# Designing an antibody Fv against a Paenibacillaceae ribosomal protein of the L7Ae family

Target sequence: MVTGDEIVLKAIRSSEAKLVILAGDASDNTLKKFRDKCGSYKIPLVIGFDRESLGTSVGKPERVVLAVTDQGFAEMISKKMETMSEVEYIE

Starting heavy (HC) and light (LC) chains, each numbered sequentially: VH: QVQLVQSGGEVKKPGASVKVSCKASGYSSSIKELSWVRQAPGQGLEWMGWIFSRESDTKYAQKVQGRVSMTIDTHTSTANMELRSLRSDDTAVYYCAKFFEIIYGTVSIMIIAVWGQGTTVTVSS VL: DVVMTQSPLSLPVTLGQPASISCRSSQSLLYEGGLIVLSWFQQRPGQSPRRLIYKGSDRVSGVPDRFSGSGSGTDFTLKISRVEAEDVGVYYCMQELLSGPTFGGGTKVEIK

Predicted structure:
């Protein structure tokens, strides 16, 4: 996984990002930026975690945005989100 | 895991209002978005609306538009749905549901991940 | 609103026999990239609903392979190849657009 606005934007533009995860409490400007970029590059965007949960998943206090760069891992996360009644942790 | 625990059942008279609460608990218990779905006795599921805590963004189903209000208090991880001007056909089990938004280009979908246990509201004279 | 129409409303089935449930939408649920915005839910007596099928045909992990979804555009089908006693309940199709998700009217599956 990669994190940070510019690092994630680079991963989107290079098609290294396979899934982008955005905190539900992100600012309107951040939401618009990543919605627009993910839409342009055909990368799925998931919203519904908070910044503390995203930060914990990468060993940080908080993070607003993550990109999953491994296709198999992105598919596993997407499947768990679309089909499960619980989401405990982003690995 | 997130668990959604709803307030207890209620009996109301026509014309009254009801407020159903939904509280998230467990790991990562902050809720930023919820949907509400109801089910009349022996009937199917009916979506009522959703709310995002961001900008208090809401959308209500047409059938309840004008009579429903939804709120989320992110500090207490508690959501409320208020339905006003109750009628007998509002008798139902009311569910809160945690969802994720997934955006595929210009298409946004709502994926329900967790359901509350349901709250029975009975409207009778 | 996207209207979801299910048939039949009631489906009595003999154990071990197949079951087929139809769902039609008032607009296409097929979007760019082959995305189908359609799920199937099962609600057992006294329980909250649970998802069985998403994206029209993909099974949720742990759902038996006797459940299959098919269809595209406006016509969708849920099949149970061999009905078991635990399959009793009400089945709903749902279109999951955030702009206004809607459920079908439900199909009650019973053992006769």

All structures and effects on binding here are computed predictions, not measurements.

## HC R54G/A113T

Could HC R54G/A113T weaken the interaction with the target? Yes, it is predicted to weaken it greatly.

In the starting design, HC R54 in CDR-H2 rests against target L31, close to the like charge of target R35. HC A113 in CDR-H3 only grazes target M84 and S85. The variant has no reliably modelled placement on the target, so there are no new contacts to explain the drop, and neither swap can be singled out. The starting design remains the running best.

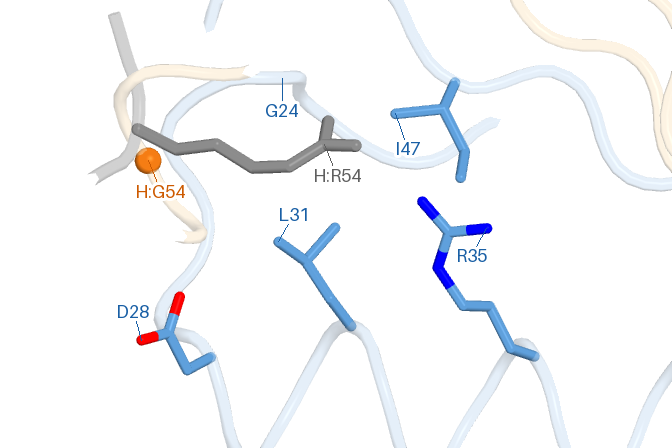
HC R54G is shown with target D28, L31, R35 and I47, with the old side chain gray, the new one orange and target residues blue. The close-ups each come from a single predicted structure, whose polar contacts are dashed; the discussion ignores those that don't recur across predictions.

## HC K98H/V114L

What happens to predicted binding if we go with HC K98H/V114L? It gets weaker.

Both positions lie in CDR-H3. HC K98 hydrogen-bonds to the backbone of target G48, whereas histidine leans on and hydrogen-bonds to target Y89. HC V114 sits against target S85, but the longer leucine only brushes S85 and Y89. HC F100 picks up target M84, while HC Y27 loses Y89. The new contacts may be a poor trade for the old ones, and both swaps are dropped.

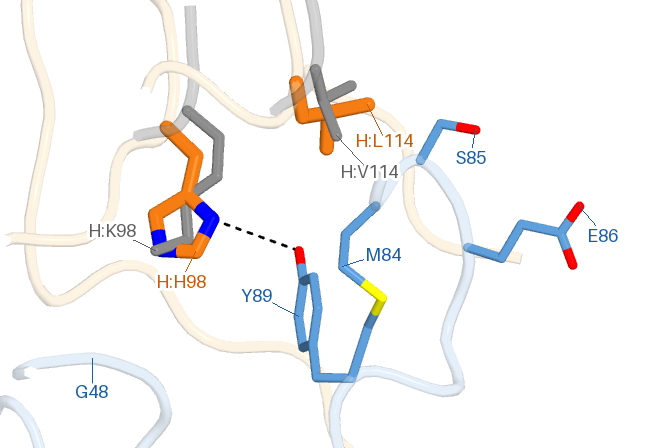
HC K98H/V114L is shown with target G48, M84, S85, E86 and Y89.

## HC E33L

Does HC E33L leave the binder binding better or worse than the running best? Better, by prediction.

HC E33 in CDR-H1 holds a charge against target G48, on a largely nonpolar strand. Leucine keeps that contact and adds target I47, plausibly suiting the surface because it has no charge to strip of water. Elsewhere, HC S30 meets target D50 and HC R54 is no longer near target R35, although the HC K98 bond to G48 and the HC Y27 contact with target Y89 are lost. HC E33L is carried forward.

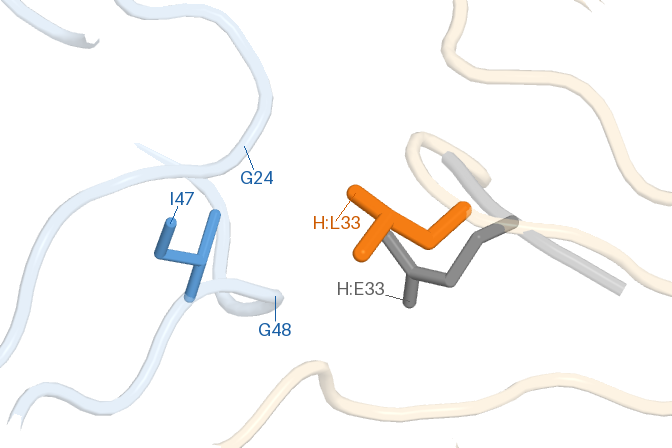
HC E33L is shown with target G24, I47 and G48.

## HC K32N

Could HC K32N weaken the interaction? Unlikely; the prediction is that it strengthens it.

In the running best, HC K32 in CDR-H1 touches target G24, D25 and D50 and forms a salt bridge with D25. Asparagine gives up the bridge and D50, stays against G24 and D25, and hydrogen-bonds to the backbone of target F49. HC F52 also gains target I47, while HC L33 loses target G48. A short amide anchored to the backbone may fit these target loops better than a flexible, charged chain. HC K32N joins HC E33L in the running best.

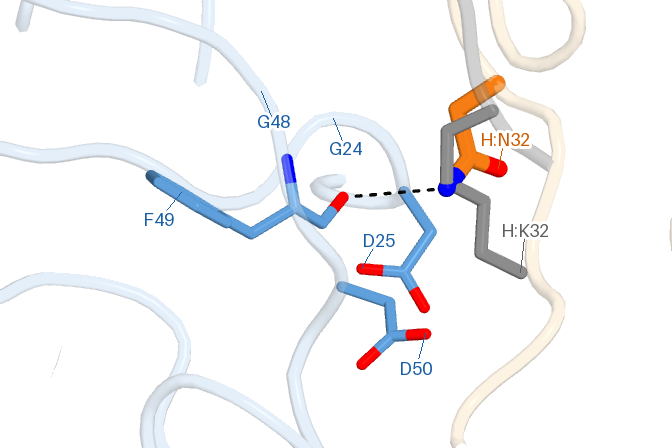
HC K32N is shown with target G24, D25, G48, F49 and D50.

## HC R54G/G105Y

What happens if we go with HC R54G/G105Y? Predicted binding is roughly unchanged.

HC R54 now lies against target D25 and hydrogen-bonds to its backbone, but also sits near the positive target R51. Glycine removes both the bond and the like-charge pairing. In CDR-H3, HC G105 hardly reaches target G39, while tyrosine rests on target K42. HC I103 trades target R35 for I47, and HC N32 loses its bond to target F49. Gains and losses may cancel, and neither swap is kept.

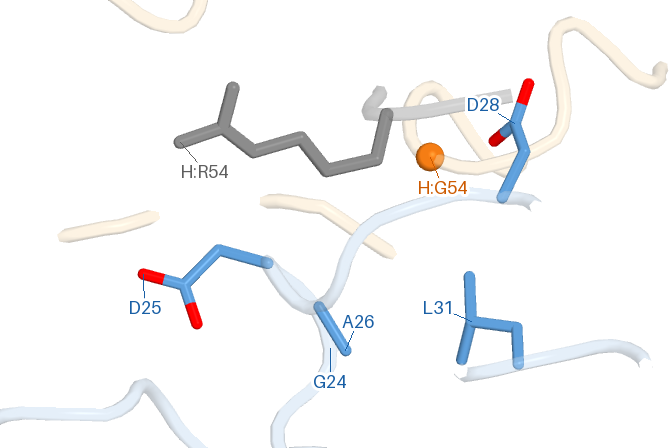
HC R54G is shown with target G24, D25, A26, D28 and L31.

## HC R54G

Does HC R54G alone leave binding better or worse than the running best? Neither; modelled binding looks about equal.

Glycine gives up the hold on target D25 and only skims target G24, A26, D28 and L31. The HC N32 and I103 contacts shift as in the previous variant, and HC A113 gains a backbone hydrogen bond with target E86. The arginine seems dispensable here, perhaps because nearby target R51 offsets its useful contacts. The running best stands.

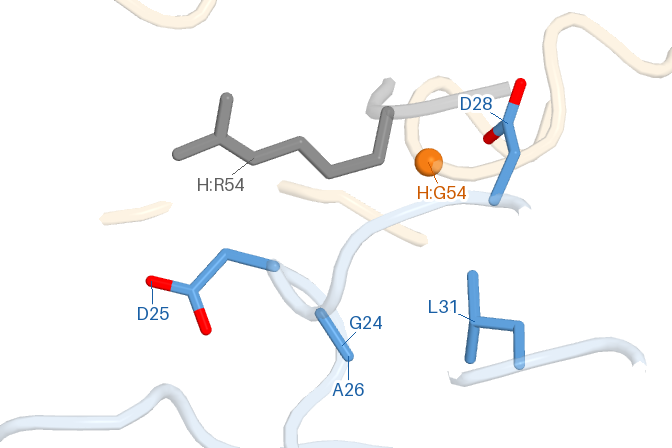
HC R54G is shown with target G24, D25, A26, D28 and L31.

## LC V60D

Could LC V60D weaken the interaction? Yes, predicted binding likely suffers.

LC V60 in CDR-L2 sits against T83 in a target helix. Aspartate keeps this contact but brings a negative charge with no salt-bridge partner, which probably suits the spot less than a small nonpolar group. Farther away, HC L33 gains target G24, but HC S28 loses a hydrogen bond to target D50 and HC F52 leaves target I47. Valine stays.

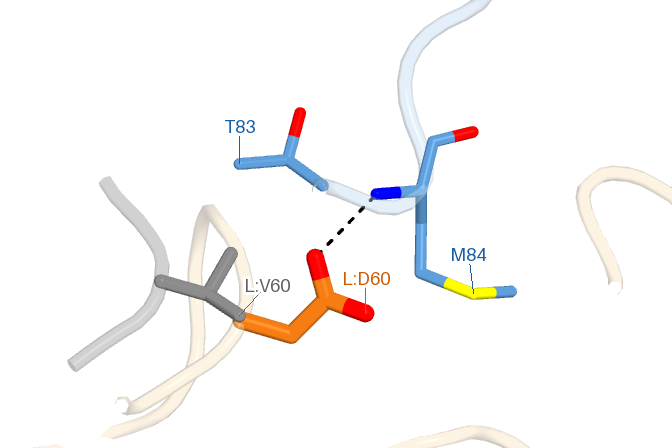
LC V60D is shown with target T83 and M84.

## HC K98L and LC Y54V

What happens to binding if we go with HC K98L and LC Y54V? Little; the prediction is roughly unchanged.

HC K98 now forms a salt bridge with target E86, which leucine gives up for a faint touch on target Y89. The framework residue LC Y54 covers target E82 and T83, while the smaller valine reaches only E82. LC V60 gains target S85 and LC S61 forms a backbone hydrogen bond with T83, perhaps making up for these losses and for those at HC S28 and F100. Neither swap is adopted.

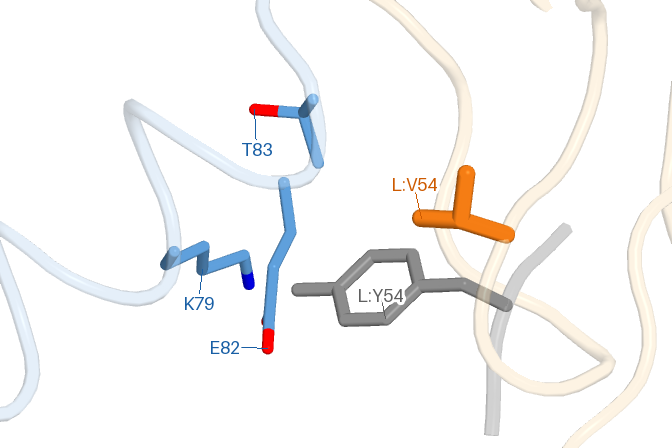
LC Y54V is shown with target K79, E82 and T83.

## HC S28G

Is binding better or worse than the running best with HC S28G? Neither; it is predicted to be about equal.

HC S28 in CDR-H1 hydrogen-bonds to target D50 and S53. Glycine has no hydroxyl and makes only glancing contact with them. Meanwhile, LC E32 gains a salt bridge with target K42, and HC F52 loses target I47. The serine's bonds may be worth little, as is common where water can substitute. The running best is unchanged.

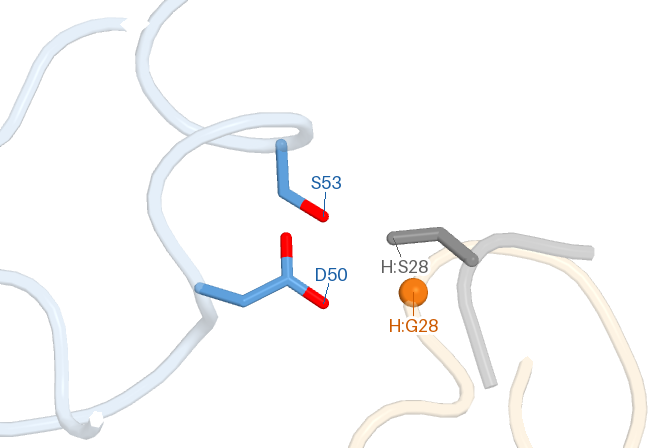
HC S28G is shown with target D50 and S53.

## HC F100Y/Y104H

Could HC F100Y/Y104H weaken the interaction? Yes, it likely does, according to the prediction.

In CDR-H3, HC F100 lies against target G48, F49 and E86, and tyrosine keeps only G48 and F49. HC Y104 rests on target P44 and hydrogen-bonds to target E82, while histidine keeps the bond but loses P44. Each swap makes a ring more polar and sheds some packing, so either or both could be responsible. Both are dropped.

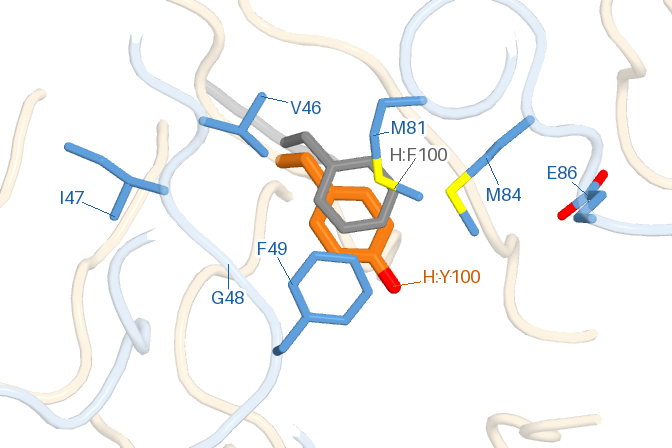
HC F100Y is shown with target V46, I47, G48, F49, M81, M84 and E86.

## HC E55R/F100S

What happens to predicted binding if we go with HC E55R/F100S? It gets much weaker.

HC E55 in CDR-H2 touches target D28 and L31 and, despite the negative charge of D28, forms a salt bridge with target R35. Arginine keeps L31 but replaces the bridge with a like-charge pairing. At HC 100, serine scarcely reaches the target strand that phenylalanine covered, and HC F52 also loses target I47. Repulsion and an underfilled nonpolar patch are both plausible causes, and neither swap is kept.

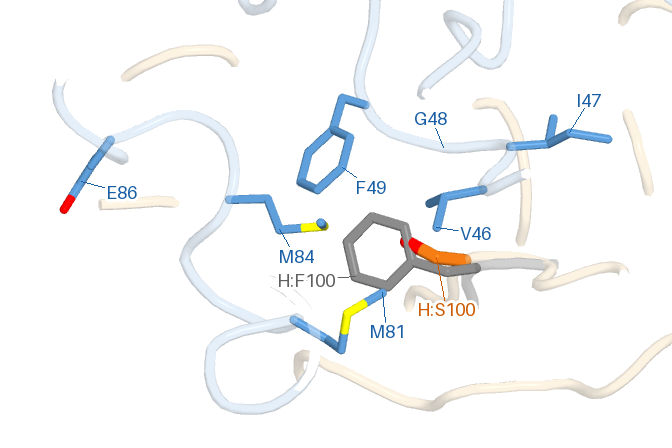
HC F100S is shown with target V46, I47, G48, F49, M81, M84 and E86.

## HC R54K

Does HC R54K leave binding better or worse than the running best? Neither; computed binding looks about equal.

Lysine stays against target D25 but loses both the hydrogen bond to its backbone and the closeness to target R51. As with glycine, a favorable and an unfavorable contact vanish together, which may explain the tie. Arginine stays.

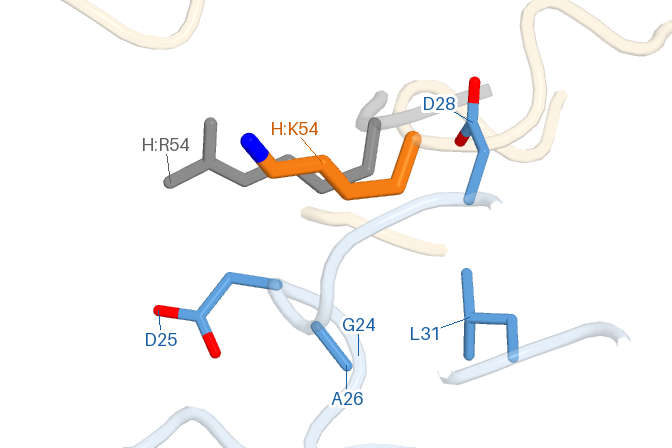
HC R54K is shown with target G24, D25, A26, D28 and L31.

## HC F100L/A113T

Could HC F100L/A113T weaken the interaction? Unlikely; it is expected to strengthen it.

Leucine at HC 100 keeps target G48 and F49, gives up E86 and gains the nonpolar V46 and M81. Its branched shape may settle between strand and helix better than a flat ring. HC A113 only brushes target M84, whereas T113 makes a backbone hydrogen bond with target E86. Alanine made that bond in the HC R54G variant, so it does not require threonine. The gain belongs to the pair, and both swaps enter the running best.

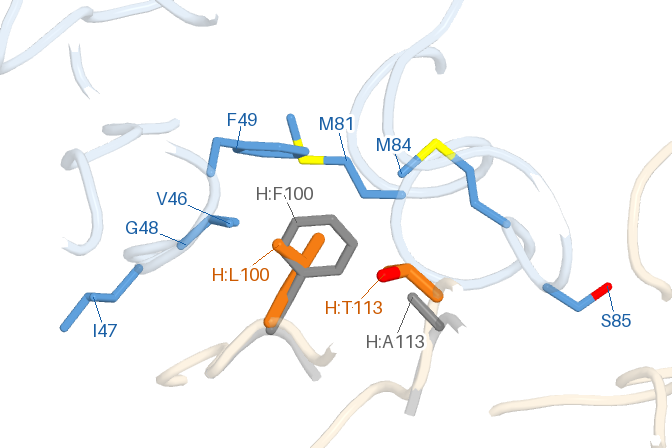
HC F100L/A113T is shown with target V46, I47, G48, F49, M81, M84 and S85.

## HC R54G with L100 and T113 in place

What happens if we now go with HC R54G? Predicted binding stays roughly the same.

Glycine gives up contacts with target D25 and L31 and removes the charge near target R51, again perhaps an even trade. HC G54 and T113 are tolerated together here, so the first variant's large drop seems to depend on its background, which lacked HC N32, L33 and L100. The swap is not kept.

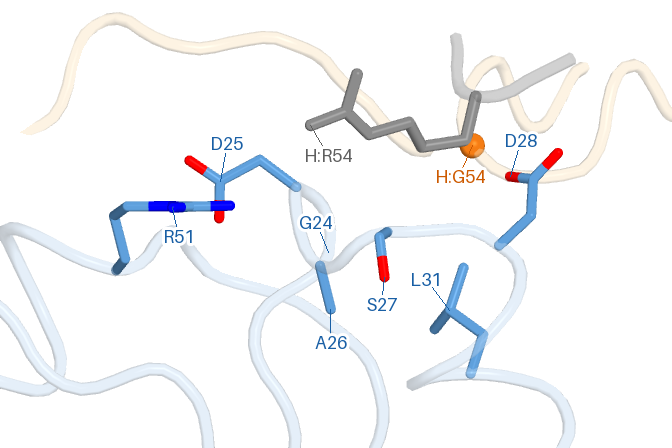
HC R54G is shown with target G24, D25, A26, D28, L31 and R51.

## LC G100P

Does LC G100P leave binding better or worse than the running best? Worse, in the prediction.

Neither residue at this CDR-L3 position touches the target consistently, so direct contacts do not explain the result. Proline restricts the backbone and may shift neighboring loops. HC R54 trades its hold on target D25 for a salt bridge with target D28, and HC S30 loses contact with target D50. Glycine stays.

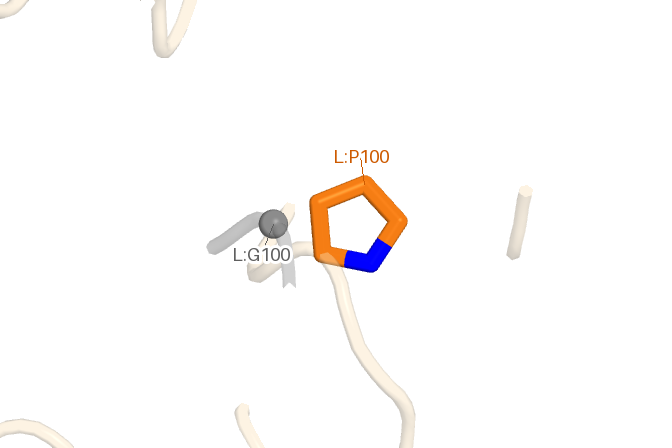
LC G100P is shown, with no target residue close enough to be drawn.

## HC I102N

Could HC I102N weaken the interaction? Yes, a weaker interaction is predicted.

HC I102 in CDR-H3 fits against target V46 on the strand and target E82 on the helix. Asparagine hydrogen-bonds to E82 but gives up the packing against both. The new bond apparently cannot repay the lost nonpolar contact, so isoleucine stays.

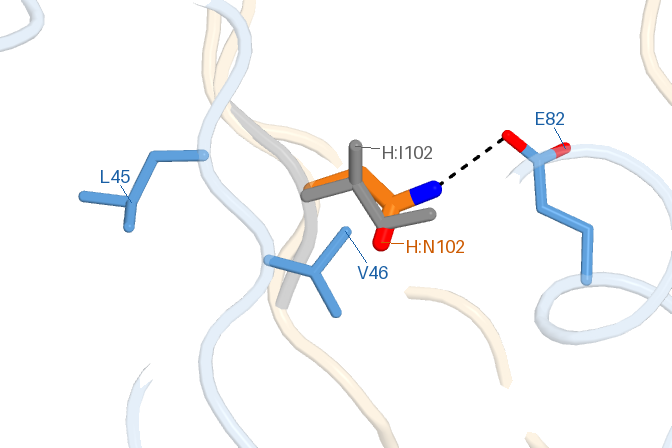
HC I102N is shown with target L45, V46 and E82.

## What this target wants from a binder

The best design overall carries HC K32N/E33L/F100L/A113T. Its interface is modelled with confidence, and it is predicted to bind far better than the start.

Final sequences: VH: QVQLVQSGGEVKKPGASVKVSCKASGYSSSINLLSWVRQAPGQGLEWMGWIFSRESDTKYAQKVQGRVSMTIDTHTSTANMELRSLRSDDTAVYYCAKFLEIIYGTVSIMIITVWGQGTTVTVSS VL: DVVMTQSPLSLPVTLGQPASISCRSSQSLLYEGGLIVLSWFQQRPGQSPRRLIYKGSDRVSGVPDRFSGSGSGTDFTLKISRVEAEDVGVYYCMQELLSGPTFGGGTKVEIK

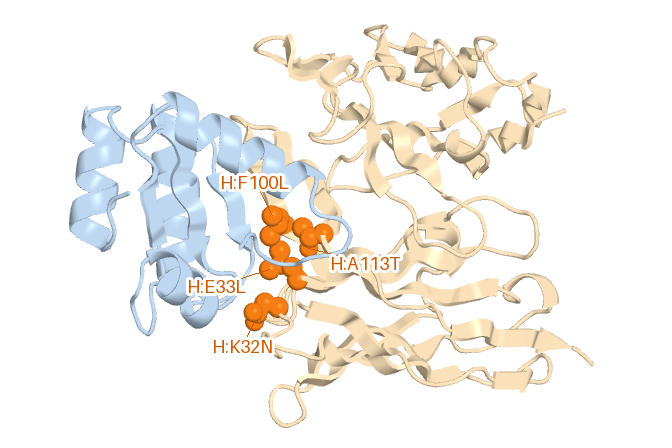
The final complex is shown with the target pale blue, the binder pale orange and the side chains that differ from the start as orange spheres.

The predictions favor a CDR-H3 that runs along the target's L45–G48 strand. HC E101 and I103 make backbone hydrogen bonds with target I47 and L45, and E101 adds a salt bridge with target R35, though neither position was varied. Branched nonpolar side chains appear to suit HC 100 and 102, against target V46 and its neighbors. HC Y104 spans target P44 and E82, and HC T113 bonds to the backbone of target E86, but the evidence for HC 100, 104 and 113 comes only from paired swaps.

In CDR-H1, the predictions favor a short amide at HC 32, reaching the backbone of target F49, and leucine over glutamate at HC 33. At LC 60, beside target T83, they favor valine over aspartate. HC 28 tolerates glycine, and HC 54 tolerates glycine or lysine once HC N32 and L33 are present.

They disfavor a polar residue at HC 102 and proline at LC 100. Less certainly, they also argue against polar groups at HC 100, a positive charge at HC 55 facing target R35, and the HC K98H/V114L pair.